The target is a thiopeptide-type bacteriocin biosynthesis domain-containing protein from Actinomycetes, or one domain of it: MIDAPLLLPSTGPDAWAFDTALAAVLGYARGRRPMRFRSPDSPRGRWVQVPAFGWARFDARPVGPPGDLDVLVGELLHGRLDRAGWVDVHDALVRVRPLVEAAVARADGRALWELPDDELSVLGEPGTVGAALRGIGRAAGEHPGHVLAALHHRHPDLVPHLTRSTRRALLPHVEEGDSGVEAVVRRELQANAEVLGELESTVASLLGDARPTRLRLHDILLWLATTLRMTHAVQLGQMSELSADR

The starting design is a 72-residue minibinder: GRRRRTFSGRRPNGDLVLAIAEQDESLPPDEFDADVTVLVISPDGEVVEQYEVEAPETTDDVLSVLEYLETQ

Structure prediction before any mutation:
């Protein structure tokens, strides 16, 4: 089944070839591009090869000690918080911790796409992942990206990382009875289970220490598509393979 | 109006890498329309490097600059 396409309606109507999706992820993780740096000593500037996509520093971070709230992880991806923002994110993470821990315990090692449908229903029981995701949504306040980045980083198989652009792309696909856009993420992961499993395994083999989960791979592909960066990422991934061969 | 956004990282030697951007308040938090100033600051508080980086479009572009400078 090497030729099975990746169908992600949230990225558009067209299927992605496996090799294209792989190149996009490799370009995201390892791609480099020129950027011009000017300084007082060099006012014309110097062209420097920088990582093409900065979000890779999020994926390469090890998970911190148990009990850490991971506010720094949110800041590394979404920017520093002022004092009021830091307090808001800290308090949101404290508030949702029992809900997330209950969902993790109930999941019993299963990933989001392995849980029964009723656990993501708007009517889902306390202690379900659906209840946790709704609680996160209520608690996140003015900095939902920071909260989700922290939680996703610690629970990368269970809590989706979502941004404004990826939420906007998911929203038209929400169905009656869904608890939110996370139900769309789950359905897309389920519909592509074989292809995404193969992608996840191939990426893990090639990247080693940085091993994005299927949830993160979905987020990367969706973000590249919705911000019109997919072609660039694919090109960089193809170029990176050529450099590695030599 | 405009708002100030900051992003930071740290070199293995302890230097702080600090990106400072002025952002149009009408833009989403992840989009930028102006050049970004980047400072590298020693643990003693001295600015040891300073750069202007041409208008990154998104937060991801700012993170790219930080990742590069953190490894120098």
């Amino acid at each position: 089944m090497i030729d099975a396409p990746l169908l992600l309606p949230s990225t558009g109507p067209d299927a992605w070839a496996f090799d294209t999706a792989l190149a996009a992820v490799l370009g995201y993780a390892r791609g480099r591009r020129p950027m011009r740096f000017r300084s007082p000593d060099s006012p014309r500037g110097r062209w420097v090869q920088v990582p093409a996509f900065g979000w890779a520093r999020f994926d390469a971070r090890p998970v911190g000690p148990p009990g850490d709230l991971d506010v720094l992880v949110g800041e590394l991806l979404h920017g520093r918080l002022d004092r009021a923002g830091w307090v808001d994110v800290h308090d949101a993470l404290v508030r949702v911790r029992p809900l997330v821990e209950a969902a993790v315990a109930r999941a019993d090692g299963r990933a989001l796409w392995e849980l029964p449908d009723d656990e993501l229903s708007v009517l889902g029981e306390p202690g379900t992942v659906g209840a946790a995701l709704r609680g996160i949504g209520r608690a996140a306040g003015e900095h939902p990206g920071h909260v989700l980045a922290a939680l996703h980083h610690r629970h990368p198989d269970l809590v989706p990382h979502l941004t404004r652009s990826t939420r906007r792309a998911l929203l038209p696909h929400v169905e009656e009875g869904d608890s939110g856009v996370e139900a769309v993420v789950r359905r897309e992961l389920q519909a592509n289970a074989e292809v995404l499993g193969e992608l996840e395994s191939t990426v893990a083999s090639l990247l080693g220490d940085a091993r994005p989960t299927r949830l993160r791979l979905h987020d990367i592909l969706l973000w590249l598509a919705t911000t019109l960066r997919m072609t660039h990422a694919v090109q960089l991934g193809q170029m990176s393979e050529l450099s590695a061969d030599r | 109006g405009r708002r100030r956004r900051t992003f930071s990282g740290r070199r293995p030697n302890g230097d702080l890498v600090l990106a400072i951007a002025e952002q149009d308040e009408s833009l989403p938090p992840d989009e930028f329309d102006a050049d970004v100033t980047v400072l590298v600051i020693s643990p003693d508080g001295e600015v040891v490097e300073q750069y202007e980086v041409e208008a990154p479009e998104t937060t991801d572009d700012v993170l790219s600059v930080l990742e590069y400078l953190e490894t120098q």

The site mixes arginines with nonpolar patches. The binder's first strand runs along target His78 to Arg80, and its fourth strand pairs with the backbone of target Arg38. Its helix covers target Met35, Phe37, Val50 and Pro51 and forms salt bridges with target Arg33 and Arg57. Every structure and binding effect described here is computed, not measured.

## Step 1: Asp30Trp and Glu67Pro

With Asp30Trp and Glu67Pro, predicted binding weakens sharply. Beforehand, the binder's loop residue Asp30 only grazes target Arg164, while Glu67, in the helix, rests on target Pro51. The variant cannot be placed reliably. Proline lacks the backbone NH a helix needs and may distort it, but the tryptophan could also contribute.

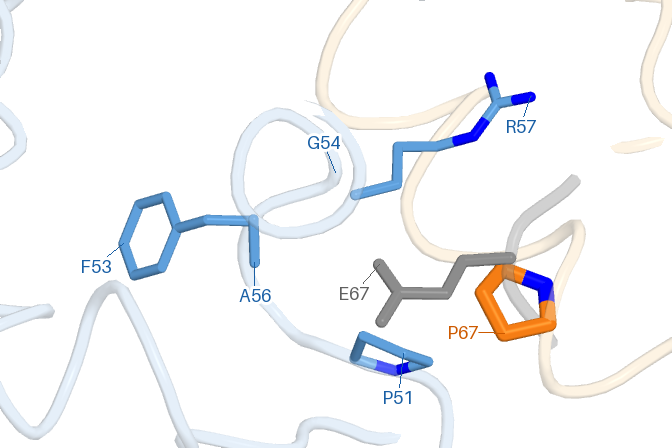
Glu67Pro laid onto the earlier pose, with the old side chain gray, the new one orange, and target residues including Pro51 and Arg57 blue. These views use one predicted model apiece and draw its polar contacts as dashes; some don't hold up in repeat predictions, and the text doesn't count them.

## Step 2: Phe7Gln and Glu52Tyr

With Phe7Gln and Glu52Tyr in place, the binder is predicted to outbind the starting design. In the first strand, Gln7 gives up phenylalanine's contact with target His78, stays against Gly79 and adds a hydrogen bond to the Arg80 backbone. In the fourth, Tyr52 keeps the backbone pairing with target Arg38 and now lies against Arg38 and Pro40. Either could help, and both are carried forward.

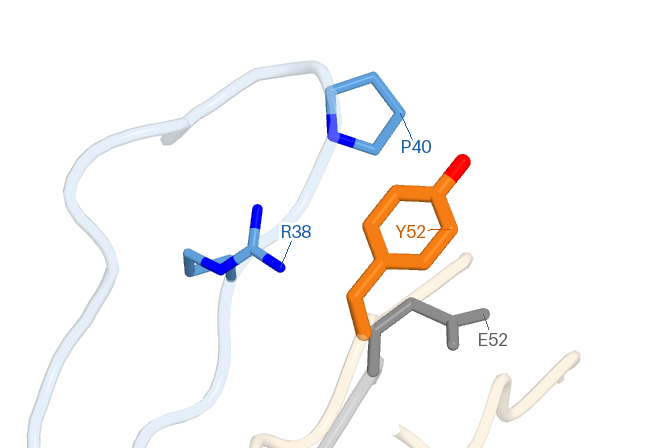
Glu52Tyr beside target Arg38 and Pro40.

## Step 3: Gln7Phe

If the binder takes on Gln7Phe, its engagement with the target is expected to be greatly impaired. The restored ring cannot make glutamine's hydrogen bond to the target Arg80 backbone, and only brushes Gly79 and Arg80. Binder Leu63 also loses target Arg80. The amide seems to anchor the strand in this design, so Gln7 stays.

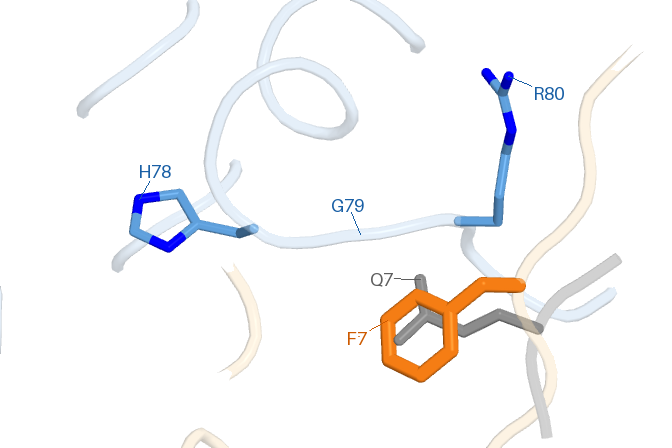
Gln7Phe beside target His78, Gly79 and Arg80.

## Step 4: Leu63Ile and Glu67Met

Leu63Ile and Glu67Met on the binder helix send predicted binding far below the best design so far. Ile63 keeps leucine's contacts with target Arg57 and Gly79 but loses Arg80. Glu67 by now forms a salt bridge with target Arg57, which neutral methionine can only lean against. Either loss may matter, as may isoleucine's lower helix preference. Neither substitution is kept.

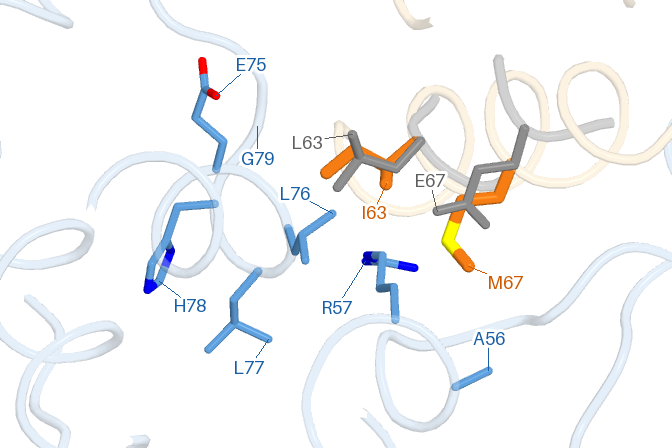
Leu63Ile and Glu67Met near target Arg57, Leu77 and Gly79.

## Step 5: Leu63Phe and Glu67Gln

Leu63Phe and Glu67Gln make the design bind worse in the prediction. Phe63 stays on target Gly79 but trades Arg57 and Arg80 for Gly54 and Trp55. Gln67 touches target Pro51 and Arg57 without the salt bridge. The shifted packing may not repay the lost charge pairing, and the pair is dropped.

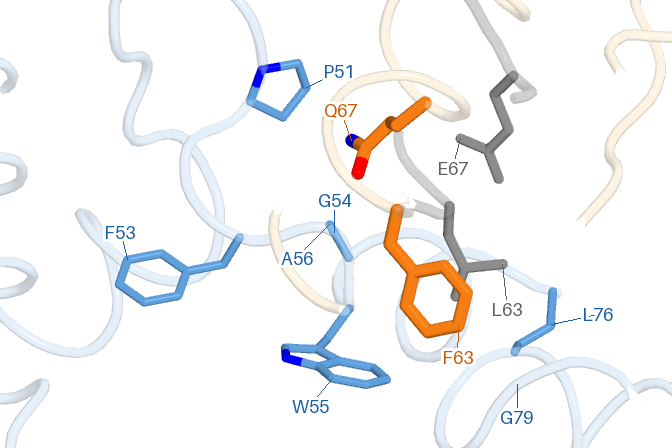
Leu63Phe and Glu67Gln near target Pro51, Gly54, Trp55 and Gly79.

## Step 6: Val53Gly

With Val53Gly, modelled binding falls steeply. Val53, in the fourth strand, sits against target Met35 and Phe37, and without it no dependable complex emerges. Glycine removes a nonpolar side chain and loosens the backbone, probably costing both packing and strand shape. Valine stays.

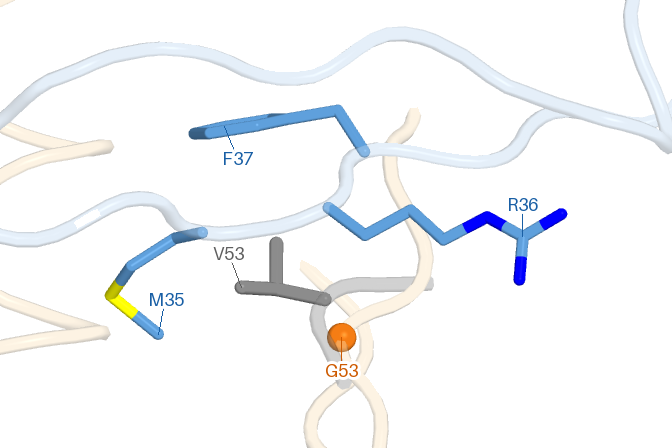
Val53Gly laid onto the earlier pose, with target Met35, Arg36 and Phe37.

## Step 7: Ser8Tyr

With Ser8Tyr in place, the binder is predicted to underperform the best design so far. This first-strand position keeps its backbone hydrogen bond to target Arg80, and the ring adds packing there. However, binder Leu63 and Leu66 lose that arginine, suggesting that the bulky ring gains its contact at the helix's expense. Serine is retained.

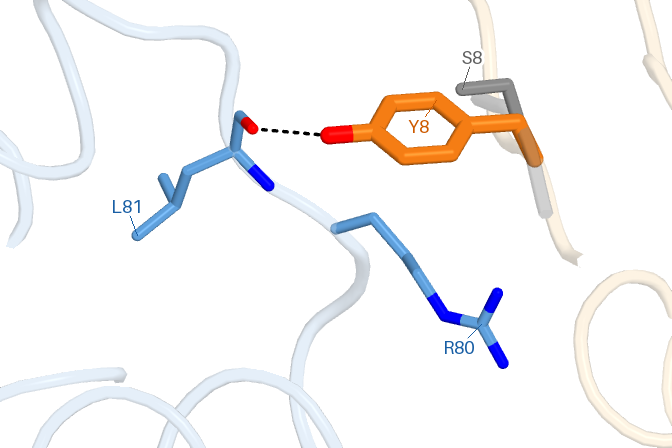
Ser8Tyr beside target Arg80 and Leu81.

## Step 8: Gln7Phe and Glu67Leu

If the binder takes on Gln7Phe and Glu67Leu, its engagement is expected to be enhanced. Leu67 exchanges the salt bridge for packing across target Pro51, Ala56 and Arg57. Phe7 loses glutamine's hydrogen bond, but binder Arg5 and Thr6 gain bonds to the backbones of target His78 and Arg80, respectively.

This variant differs from that of step 3 only by Leu67, so leucine accounts for the turnaround. It plausibly suits a nonpolar surface formed by proline, alanine and the arginine's carbon chain. Both substitutions are carried forward.

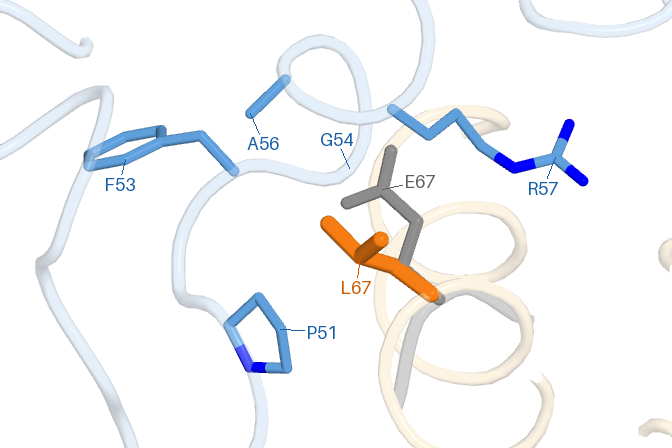
Glu67Leu near target Pro51, Ala56 and Arg57, with the old binder laid onto the new pose.

## Step 9: Ser64Ala and Glu70Phe

Ser64Ala and Glu70Phe on the binder helix bring predicted binding far down. Ser64 had hydrogen-bonded to the backbone of target Pro51 and Gly54, and Glu70 had paired with target Arg57. Neither new side chain can do the same, and the variant has no trustworthy placement. The two effects cannot be separated, and both substitutions are discarded.

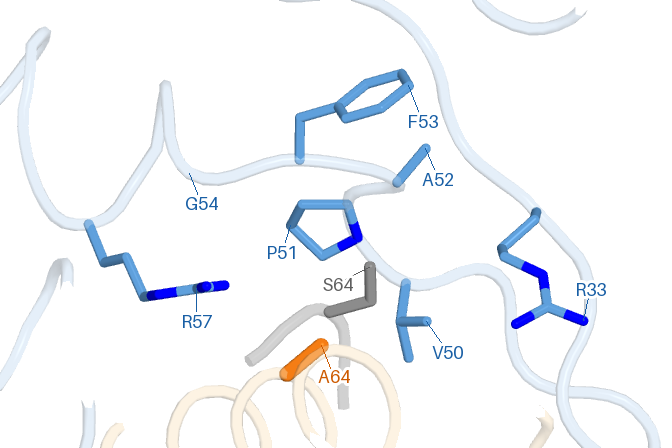
Ser64Ala near target Val50, Pro51 and Gly54.

## Step 10: Leu69Trp

Leu69Trp makes the design a far worse binder by computation. Both side chains reach from the helix to target Phe37. Elsewhere, binder Asp60 gains a hydrogen bond to target Trp55, and binder Ser8 loses packing with target Arg80. These changes do not explain so large a drop, though the indole may be too bulky. Leucine stays.

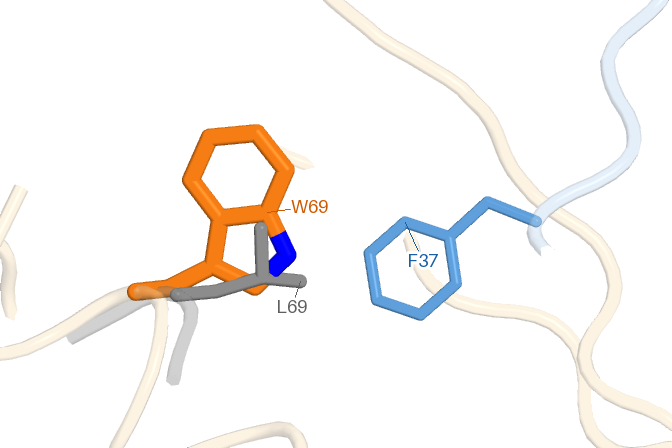
Leu69Trp beside target Phe37.

## Step 11: Tyr52Asp and Leu63Trp

With Tyr52Asp and Leu63Trp, predicted binding weakens greatly. Asp52 retains the strand pairing but loses tyrosine's packing along target Arg38 to Pro40. Trp63 stays on target Arg57 while exchanging Gly54 and Leu77 for Glu75 and Gly79, and binder Thr6 comes away from target Arg80. The large ring may displace the first strand, though neither substitution is isolated. Both are dropped.

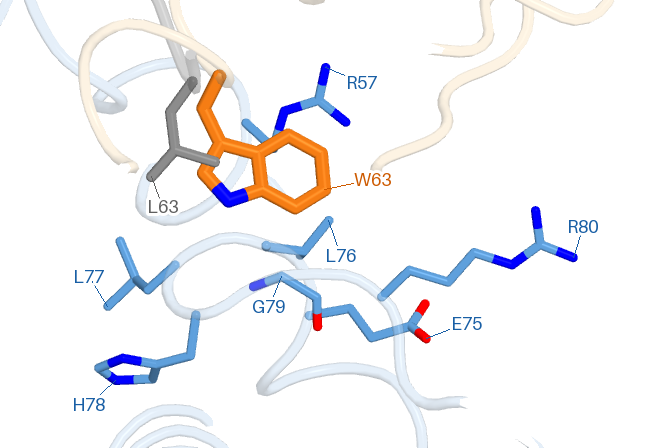
Leu63Trp near target Arg57, Glu75, Leu77 and Gly79.

## Step 12: Arg5Val and Asp60Asn

With Arg5Val and Asp60Asn in place, the modelled binder falls far short of the best design so far. Val5 loses arginine's hydrogen bond to the target His78 backbone. Asp60, early in the helix, had nestled against target Phe53 and Trp223 while bonding to the Gly54 and Trp55 backbone. Asn60 bonds instead to target Ala52 and Arg57. A carboxylate may suit the original backbone NH groups better, but Val5 could share the blame. Neither is kept.

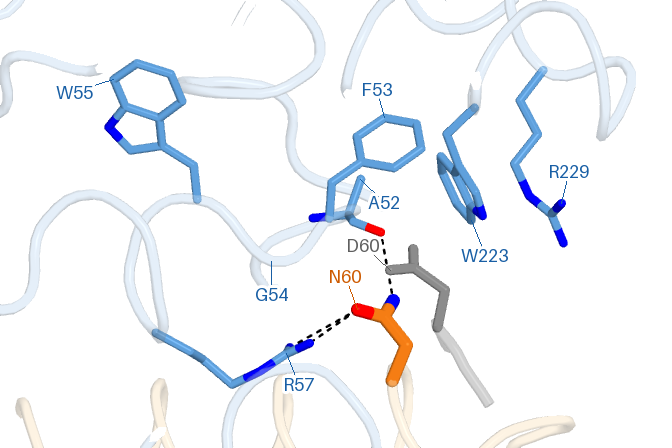
Asp60Asn near target Ala52, Gly54, Trp55 and Arg57.

## Step 13: Phe7Asn and Ser8Trp

If the binder takes on Phe7Asn and Ser8Trp, its engagement is predicted to be impaired. Position 7 moves from target Gly79 to Arg80, bonding to its backbone, while Trp8 loses serine's contacts with that arginine. Binder Arg5 and Thr6 also lose their bonds to the target backbone. As in step 7, a large ring at position 8 may fit poorly. The pair is set aside.

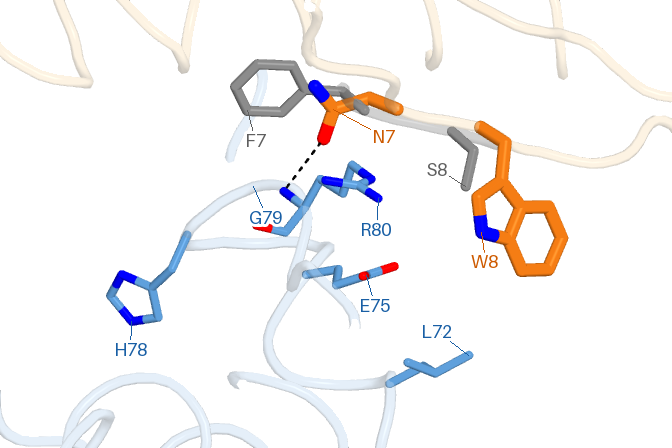
Phe7Asn and Ser8Trp near target His78, Gly79 and Arg80.

## Step 14: Tyr52Thr

Tyr52Thr on the binder lifts predicted binding above the best design so far. Thr52 keeps both backbone pairing and packing with target Arg38, but releases Ser39 and Pro40. Nearby, binder Tyr51, Glu54 and Pro56 gain packing against target Ser39, Arg38 and Met35, respectively. Threonine favors strand geometry and may seat this whole edge better. It is carried forward.

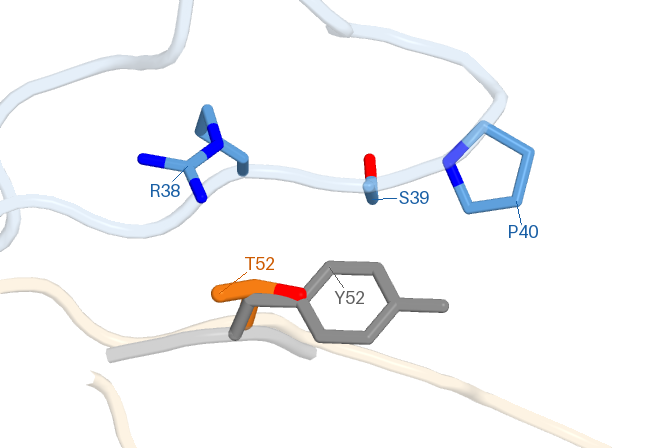
Tyr52Thr beside target Arg38, Ser39 and Pro40.

## Step 15: Arg5Gln and Pro56Lys

Arg5Gln and Pro56Lys make the design bind worse, as modelled. Gln5 loses the hydrogen bond to target His78, and Lys56, in the loop before the helix, loses proline's contact with target Met35. Neither finds a lasting partner. Shorter reach at position 5 or a looser loop could be responsible, and neither substitution is kept.

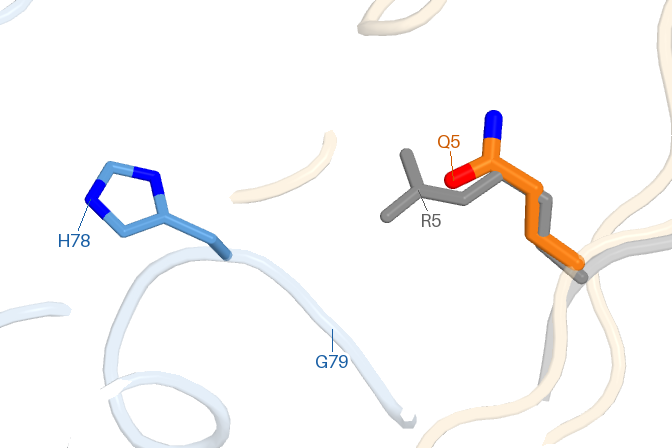
Arg5Gln beside target His78 and Gly79.

## Step 16: Asp60Trp and Asp61Gln

With Asp60Trp and Asp61Gln, computed binding weakens severely, and the binder's position becomes uncertain. Tryptophan puts bulk where Asp60 bonded to the backbone of target Gly54 and Trp55. Glutamine removes the charge that paired Asp61 with target Arg33. Either could unseat the start of the helix, and both aspartates stay.

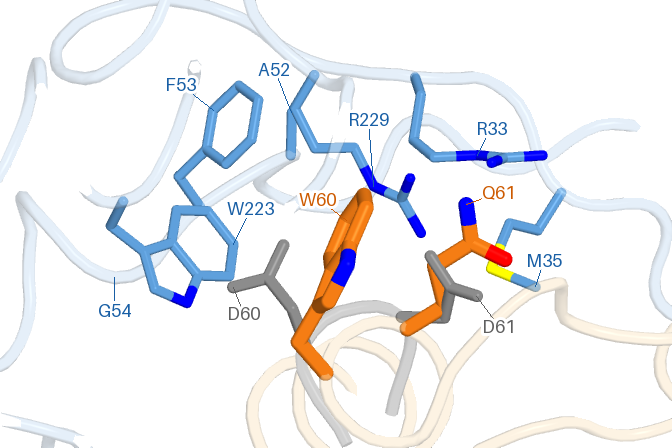
Asp60Trp and Asp61Gln near target Arg33, Phe53, Gly54 and Trp223.

## Step 17: Thr52Glu and Ser64Phe

With Thr52Glu and Ser64Phe in place, the binder is predicted to trail the best design so far by a wide margin. No reliable complex shows what replaces Thr52's packing with target Arg38 or Ser64's bonds to target Pro51 and Gly54. The starting design accommodates Glu52, so crowding by Phe64 is the likelier cause, though unproven. Both are dropped.

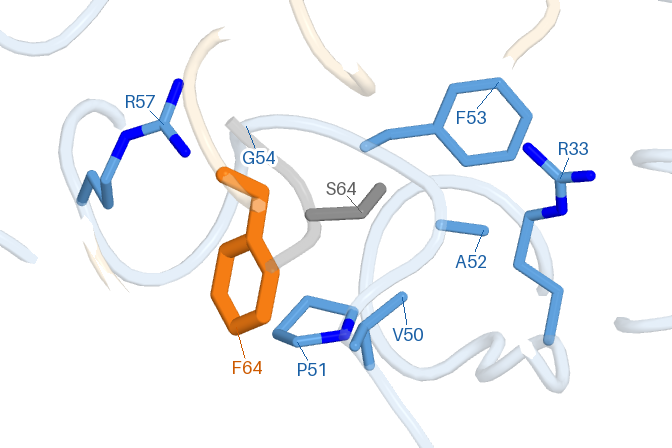
Ser64Phe near target Val50, Pro51 and Gly54.

## What the target wants

The best design overall comes from step 14: GRRRRTFSGRRPNGDLVLAIAEQDESLPPDEFDADVTVLVISPDGEVVEQYTVEAPETTDDVLSVLLYLETQ

It is predicted to bind far better than the start, yet differs only by Glu52Thr and Glu67Leu, since position 7 has returned to phenylalanine.

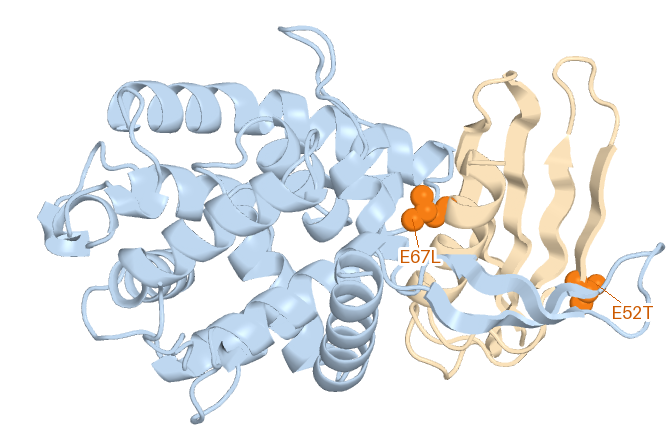
The final complex, with the target pale blue, the binder pale orange and the side chains that differ from the start as orange spheres.

The predictions favor a helix that combines small polar anchors with nonpolar packing. Binder Asp60 and Ser64 bond to the target backbone around Gly54, while binder Asp61 and Glu70 pair with target Arg33 and Arg57. Leucine is preferred at binder position 67, against target Pro51, Ala56 and Arg57, even at the cost of a salt bridge. Target Phe37 is well served by the moderate aliphatic side chains of binder Val53 and Leu69, and no variant replacing binder Leu63 comes out ahead.

Along the binder's strands, the predictions favor backbone pairing with target Arg38 and Arg80, supported by threonine at 52, arginine at 5 and a small serine at 8. Position 7 depends on context: glutamine is preferred alongside Glu67, while phenylalanine works alongside Leu67.

They argue most directly against glycine at binder position 53, tryptophan at 69 and tyrosine at 8. Proline in the helix, aromatic rings at 60, 63 or 64, and removal of the polar anchors also look unfavorable, though that evidence comes only from paired substitutions.